# Tuning a minibinder against a bacterial thioesterase

One lysine on this bacterial thioesterase stands out for its mixed company: the starting binder surrounds it with two aspartates and an arginine. Nearby lie more lysines, a serine and a patch of leucines and valines. The structures and binding outcomes that follow are all computer predictions, not measurements.

Target sequence (possibly one domain of the protein): MFNSKVTIKSLNKLRNNMVGHVGIEFLEVSEGFIKASMPVDERTTQPFGLLHGGASVVLAETLCSVGALLHIDQEDQVAVGQEINANHIKSVKNGLVYGEAKAIHMGKKTHVWETRIVDEENQLICISRMTVAIITKKK

Starting minibinder, 83 residues: SSPQDEQVIDVLAKGFGGDKKAARKLMEKLADAEKKDDARFKALSAAYARRAAKRLGLSPAEQAKVKEDVEDRIIALNFMRNQ

A model of the two together, with the target as the first chain:
Amino acid sequence: MFNSKVTIKSLNKLRNNMVGHVGIEFLEVSEGFIKASMPVDERTTQPFGLLHGGASVVLAETLCSVGALLHIDQEDQVAVGQEINANHIKSVKNGLVYGEAKAIHMGKKTHVWETRIVDEENQLICISRMTVAIITKKK
Amino acid sequence: SSPQDEQVIDVLAKGFGGDKKAARKLMEKLADAEKKDDARFKALSAAYARRAAKRLGLSPAEQAKVKEDVEDRIIALNFMRNQ
Repeated sequence: MFNSKVTIKSLNKLRNNMVGHVGIEFLEVSEGFIKASMPVDERTTQPFGLLHGGASVVLAETLCSVGALLHIDQEDQVAVGQEINANHIKSVKNGLVYGEAKAIHMGKKTHVWETRIVDEENQLICISRMTVAIITKKK
Repeated sequence: SSPQDEQVIDVLAKGFGGDKKAARKLMEKLADAEKKDDARFKALSAAYARRAAKRLGLSPAEQAKVKEDVEDRIIALNFMRNQ
């Protein structure tokens, strides 16, 4: 069940962590969908000034984890990252990138989310898939 | 306390003249109400916004923004605490 009380205004208050450190800004959230931007600058670039592939994975991991958490019964369940993969298609040296994560499968035990990351010209820079384990809390 | 708790406490302390003990006490009441009783949550948020407005000389528009900001932060806090 989608937790509609949690909006991008609330999500963007989560700043004292890696999400805030790398400059992720949540832009949209709805059932099965979450979008954010991330800057390409000294926080997210590799030594030669291109967007670090690992930073793209941080963006994808963040979107899928928050997305899964929004779709579980948090009183009884937790969402834990199990696997993430990514293919890096195009390099980027400045500006913003945009990640959109969509739920492919939301089962009782697992979620599968797919993230597309694009540049400011809407060109694909990374495609990622994440498996999230849904675990029942112990009493 | 968590970094998220301290962030909320720092924000709320402004309405209590920097009193972090009062801020922490209110944070816990807000967090509990947000989970259990939406009317109480809204009332506590409005009461805090009125207190902050009197102390800081806020306009009615600024007071409304404080109420909304506090509510957004408590929703985020509870979302993260259930992780």

The binder works mainly through its fourth helix. Its E68 forms a salt bridge with target K9, and its D69 another with target K13, the lysine just described. Further along, binder I75, A76, F79 and M80 face a largely hydrophobic surface. Every edit is to the binder, and each mutant is compared with the parent, the best design so far.

## 1. F79T

F79T causes a large fall in predicted affinity. In the parent, the F79 ring lies among target V6, L11, V66, L69 and L70, and the residue also meets target Q74, with a backbone hydrogen bond. The mutant has no reliable placement on the target. Threonine is probably too small and polar to fill this greasy patch.

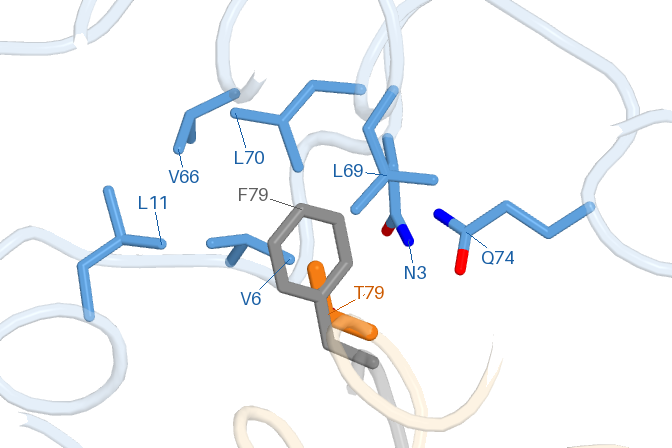
F79T beside target V6, L11, V66, L69, L70 and Q74, with the old side chain gray, the new one orange and target residues blue. Only one of the repeated predictions is pictured each time, with dashes for its possible hydrogen bonds; the discussion ignores those that don't recur across predictions.

## 2. Q4D/D72N

Predicted affinity rises with Q4D/D72N. Position 4, on the first helix, only grazes the target, near N16, before and after. N72 keeps the aspartate's contacts with target K9 and K13, and now lies against target S10 and hydrogen-bonds to it, where D72 made a backbone hydrogen bond. Binder E34 loses its backbone hydrogen bond to target K5.

The neutral amide may suit the serine better, but neither edit is tested alone. Both carry forward into the new parent.

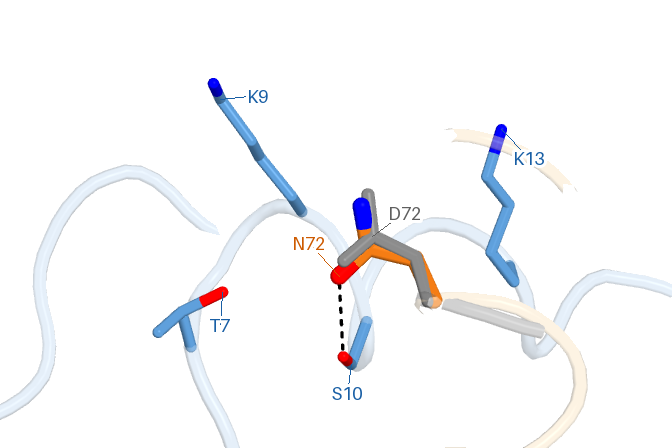
D72N with target T7, K9, S10 and K13.

## 3. F79V

F79V is expected to hurt binding badly. Valine still touches target V6, L69 and L70 and keeps the backbone hydrogen bond to Q74, but no longer reaches L11 or V66. Binder E34 regains its hydrogen bond to target K5 and binder K35 pairs with target E75, without making up the loss. Being hydrophobic is apparently not enough here: the side chain also needs reach.

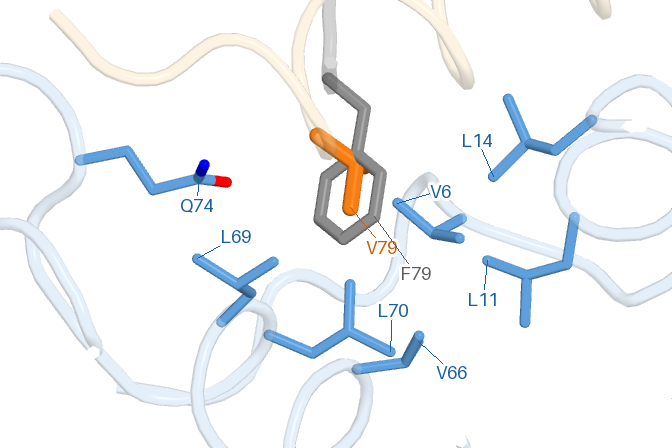
F79V among target V6, L11, V66, L69, L70 and Q74.

## 4. I75L

With I75L, predicted affinity falls steeply. The parent's isoleucine rests against target V6 and S10, while the mutant cannot be placed with confidence. Leucine has the same atoms but branches one carbon further from the backbone, so shape may matter here, though no contacts are available to confirm it.

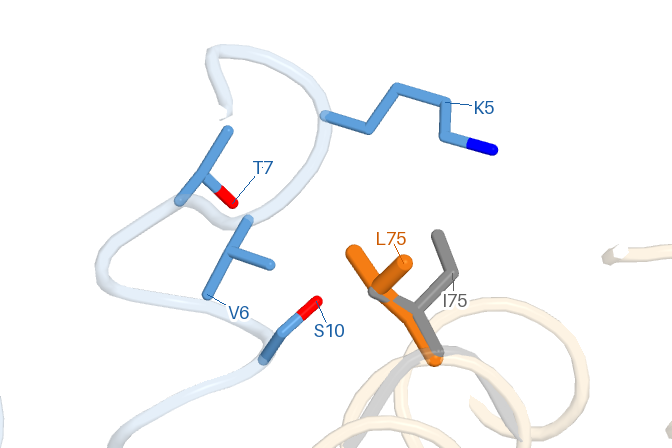
I75L laid onto the parent's pose, near target K5, V6, T7 and S10.

## 5. E68G

E68G brings a large drop in predicted affinity. The parent's glutamate lies along target K9 and forms a salt bridge with it, and without it no dependable complex emerges. Glycine removes that pairing and also tends to destabilize helices, so either effect could contribute.

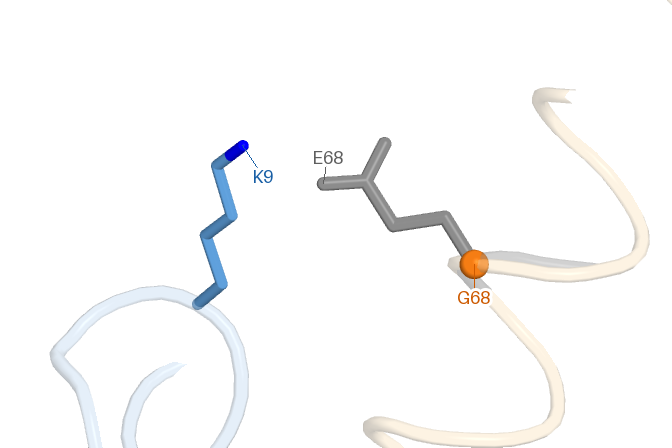
E68G laid onto the parent's pose, opposite target K9.

## 6. K35R/N72T

Together, K35R/N72T are expected to hurt a great deal. In the parent, K35 on the second helix only brushes target E75, while N72 sits among target K9, S10 and K13. The mutant's position on the target is uncertain. Losing the asparagine's hydrogen bond is a plausible cause, but the two edits cannot be separated.

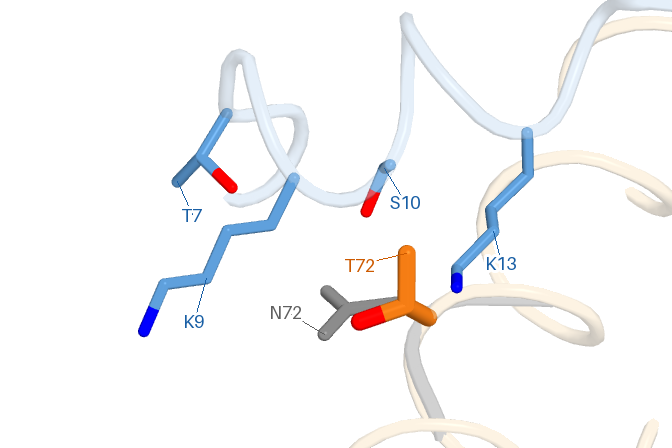
N72T laid onto the parent's pose, with target T7, K9, S10 and K13.

## 7. I75Y

Predicted affinity falls with I75Y. Tyrosine gives up the isoleucine's contacts with target V6 and S10 and leans on target K5 instead, while binder N72 loses touch with target K13. The ring seems not to fit where isoleucine does. It costs less than leucine, however, so bulk alone does not explain this position.

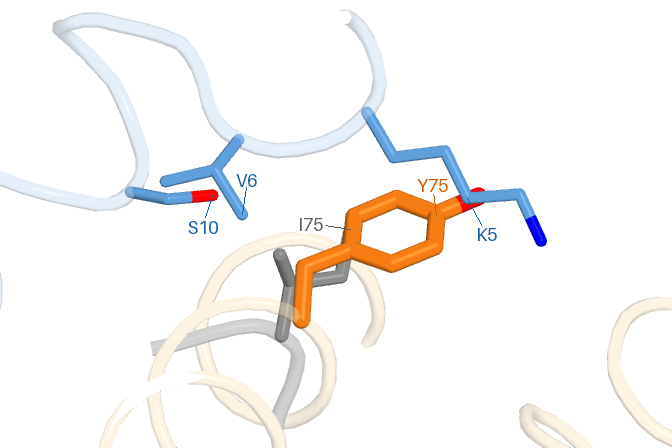
I75Y with target K5, V6 and S10.

## 8. E68A

E68A sharply lowers predicted affinity. As with glycine, the salt bridge to target K9 cannot form, and no trustworthy pose is found. Alanine is an excellent helix former, which points to the missing glutamate side chain, more than a floppy helix, as the problem.

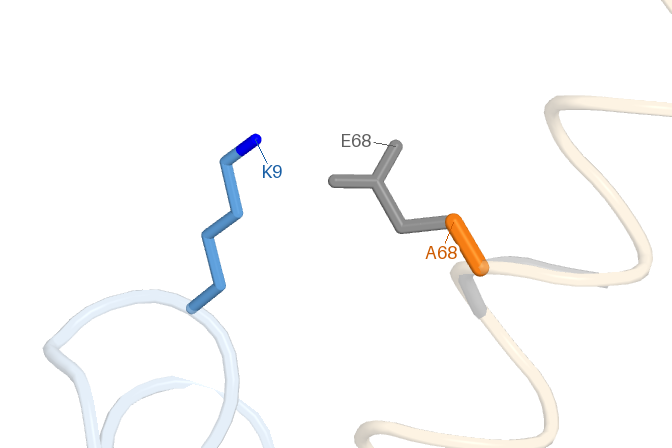
E68A laid onto the parent's pose, opposite target K9.

## 9. R73Q

R73Q leaves predicted affinity about the same, and the parent stays. Arginine lies against target K13, placing two positive charges close together, and glutamine keeps the contact without the repulsion. Hydrogen bonds appear from binder D4 to target N16, binder Q7 to the target K13 backbone, and binder E34 to target K5, while binder F79 loses target V6. Removing an unfavorable-looking charge brings no clear benefit by itself.

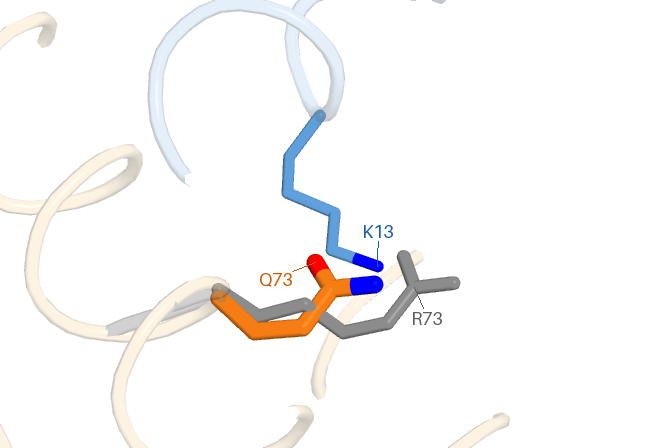
R73Q next to target K13.

## 10. E68R

Predicted affinity falls a long way with E68R. The glutamate that paired with target K9 becomes a positive side chain, and the binding arrangement is no longer well defined. Arginine has length to spare, so the likely fault is its charge.

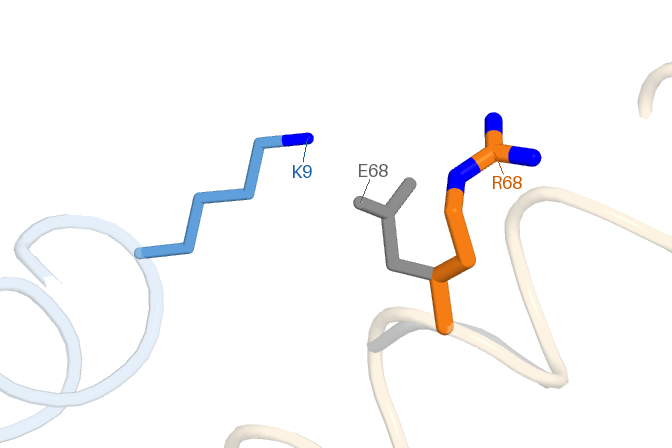
E68R laid onto the parent's pose, opposite target K9.

## 11. E68K

E68K, too, is expected to hurt severely. Where glutamate held target K9, the new lysine makes no lasting contact with the target. Small neutral residues and long positive ones all fare badly here, consistent with a need for the salt bridge.

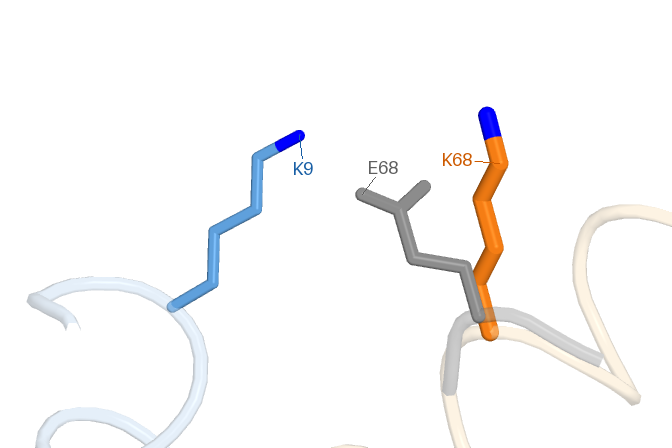
E68K with target K9.

## 12. N72R

The N72R mutant shows a large fall in predicted affinity. Asparagine fits between target K9 and K13 and hydrogen-bonds to S10, whereas the mutant has no convincing pose. A long, positive side chain between two lysines probably suffers both crowding and repulsion.

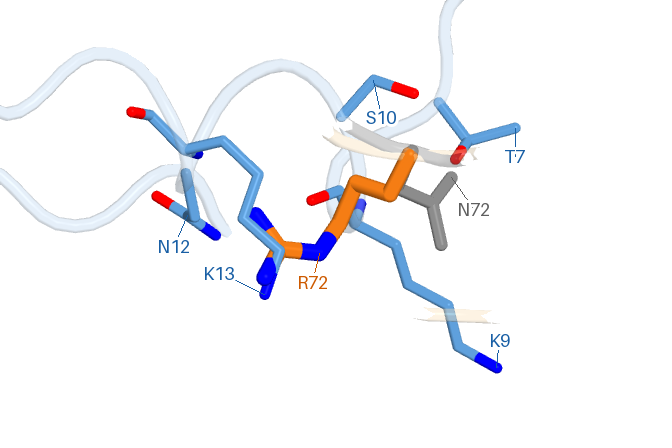
N72R laid onto the parent's pose, with target K9, S10, N12 and K13.

## 13. F79V/Q83M

F79V/Q83M lowers predicted affinity greatly. Valine again misses target L11 and V66, and this time loses Q74 as well. At the binder's tip, methionine touches target L69 just as glutamine did. Binder N82 loses its backbone hydrogen bond to target K137, while binder E34 regains one to target K5. F79V alone is enough for a large fall, so all we learn of Q83M is that it offers no rescue.

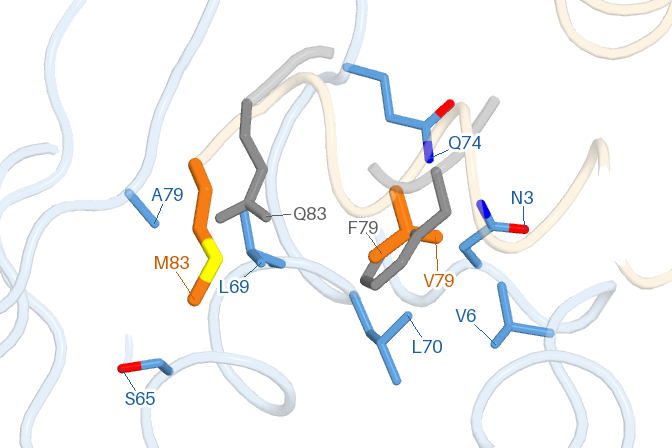
F79V/Q83M with target V6, S65, L69, L70, Q74 and A79.

## 14. N72L

N72L is expected to do major harm to binding. The parent's contacts with target K9, S10 and K13 give way to an unresolved pose. Leucine is close to asparagine in size, but its side chain cannot hydrogen-bond to the serine, which suggests that this spot needs polarity as well as fit.

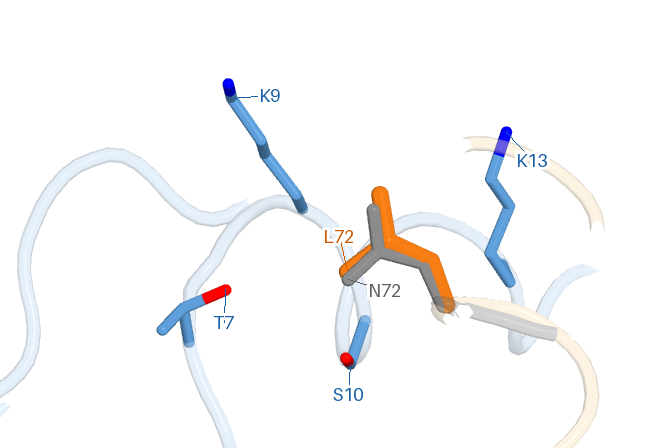
N72L laid onto the parent's pose, with target T7, K9, S10 and K13.

## 15. M80F

M80F raises predicted affinity. Methionine touched target L14, and phenylalanine instead meets target L11, which binder F79 also contacts. Binder Q83 gains a hydrogen bond to the backbone of target A79, and binder E34 settles against target K5 with its backbone hydrogen bond restored. A second ring may cover the hydrophobic patch more fully. This mutant becomes the parent.

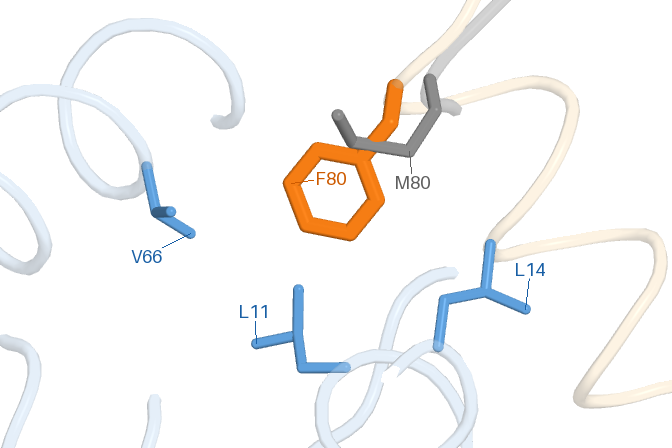
M80F with target L11, L14 and V66.

## 16. R73Y

R73Y is expected to help. Tyrosine keeps the arginine's contact with target K13, drops the like-charge pairing and extends to target L14. Glutamine also removed the charge, in the previous parent, without a clear gain, so the ring's added contact with the leucine is the likelier explanation. The edit is kept.

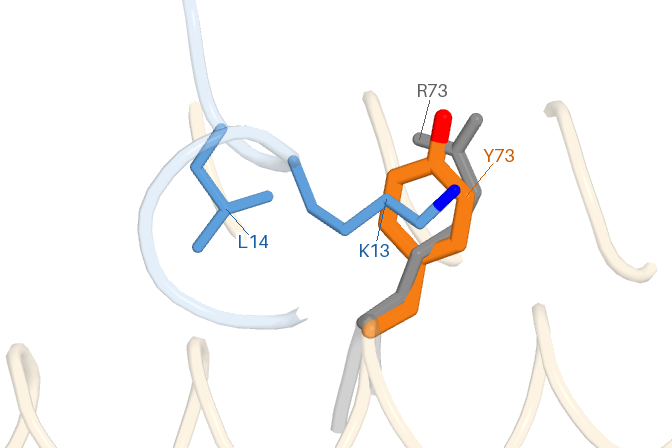
R73Y with target K13 and L14.

## The final design

The best design overall carries Q4D/D72N/R73Y/M80F. Its predicted affinity is far higher than that of the start, and its interface is modelled with confidence.

Final sequence: SSPDDEQVIDVLAKGFGGDKKAARKLMEKLADAEKKDDARFKALSAAYARRAAKRLGLSPAEQAKVKEDVENYIIALNFFRNQ

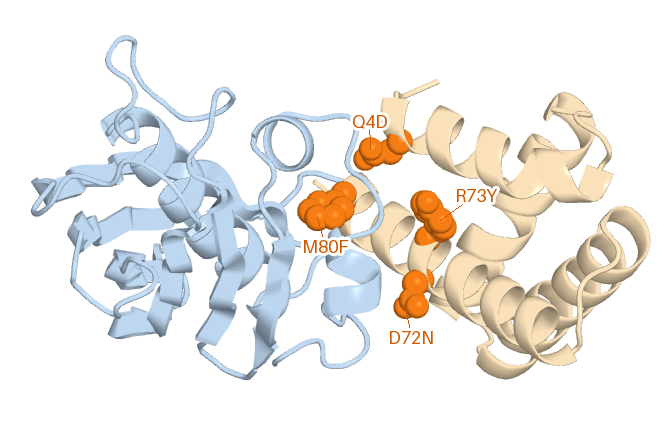
The final complex, with the target pale blue, the binder pale orange and side chains that differ from the start as orange spheres.

## What this target wants from a binder

The predictions favor a helix with an acidic, polar stretch facing the target's lysines, followed by a hydrophobic stretch facing its leucines and valines.

In the polar stretch, they favor glutamate at binder position 68 against target K9, and a compact hydrogen-bonding residue at 72, such as asparagine, beside target S10. Binder D69 pairs with target K13, and binder E34 and D38 with target K5, though none of these three is varied.

In the hydrophobic stretch, they favor isoleucine at 75 against target V6 and S10, and phenylalanine at 79 spanning the patch from V6 and L11 to L70. Aromatic rings at 73 and 80 add cover over target L14 and L11, respectively.

They argue against tiny or positive side chains at 68, arginine or leucine at 72, leucine or tyrosine at 75, and anything as small as valine or threonine at 79.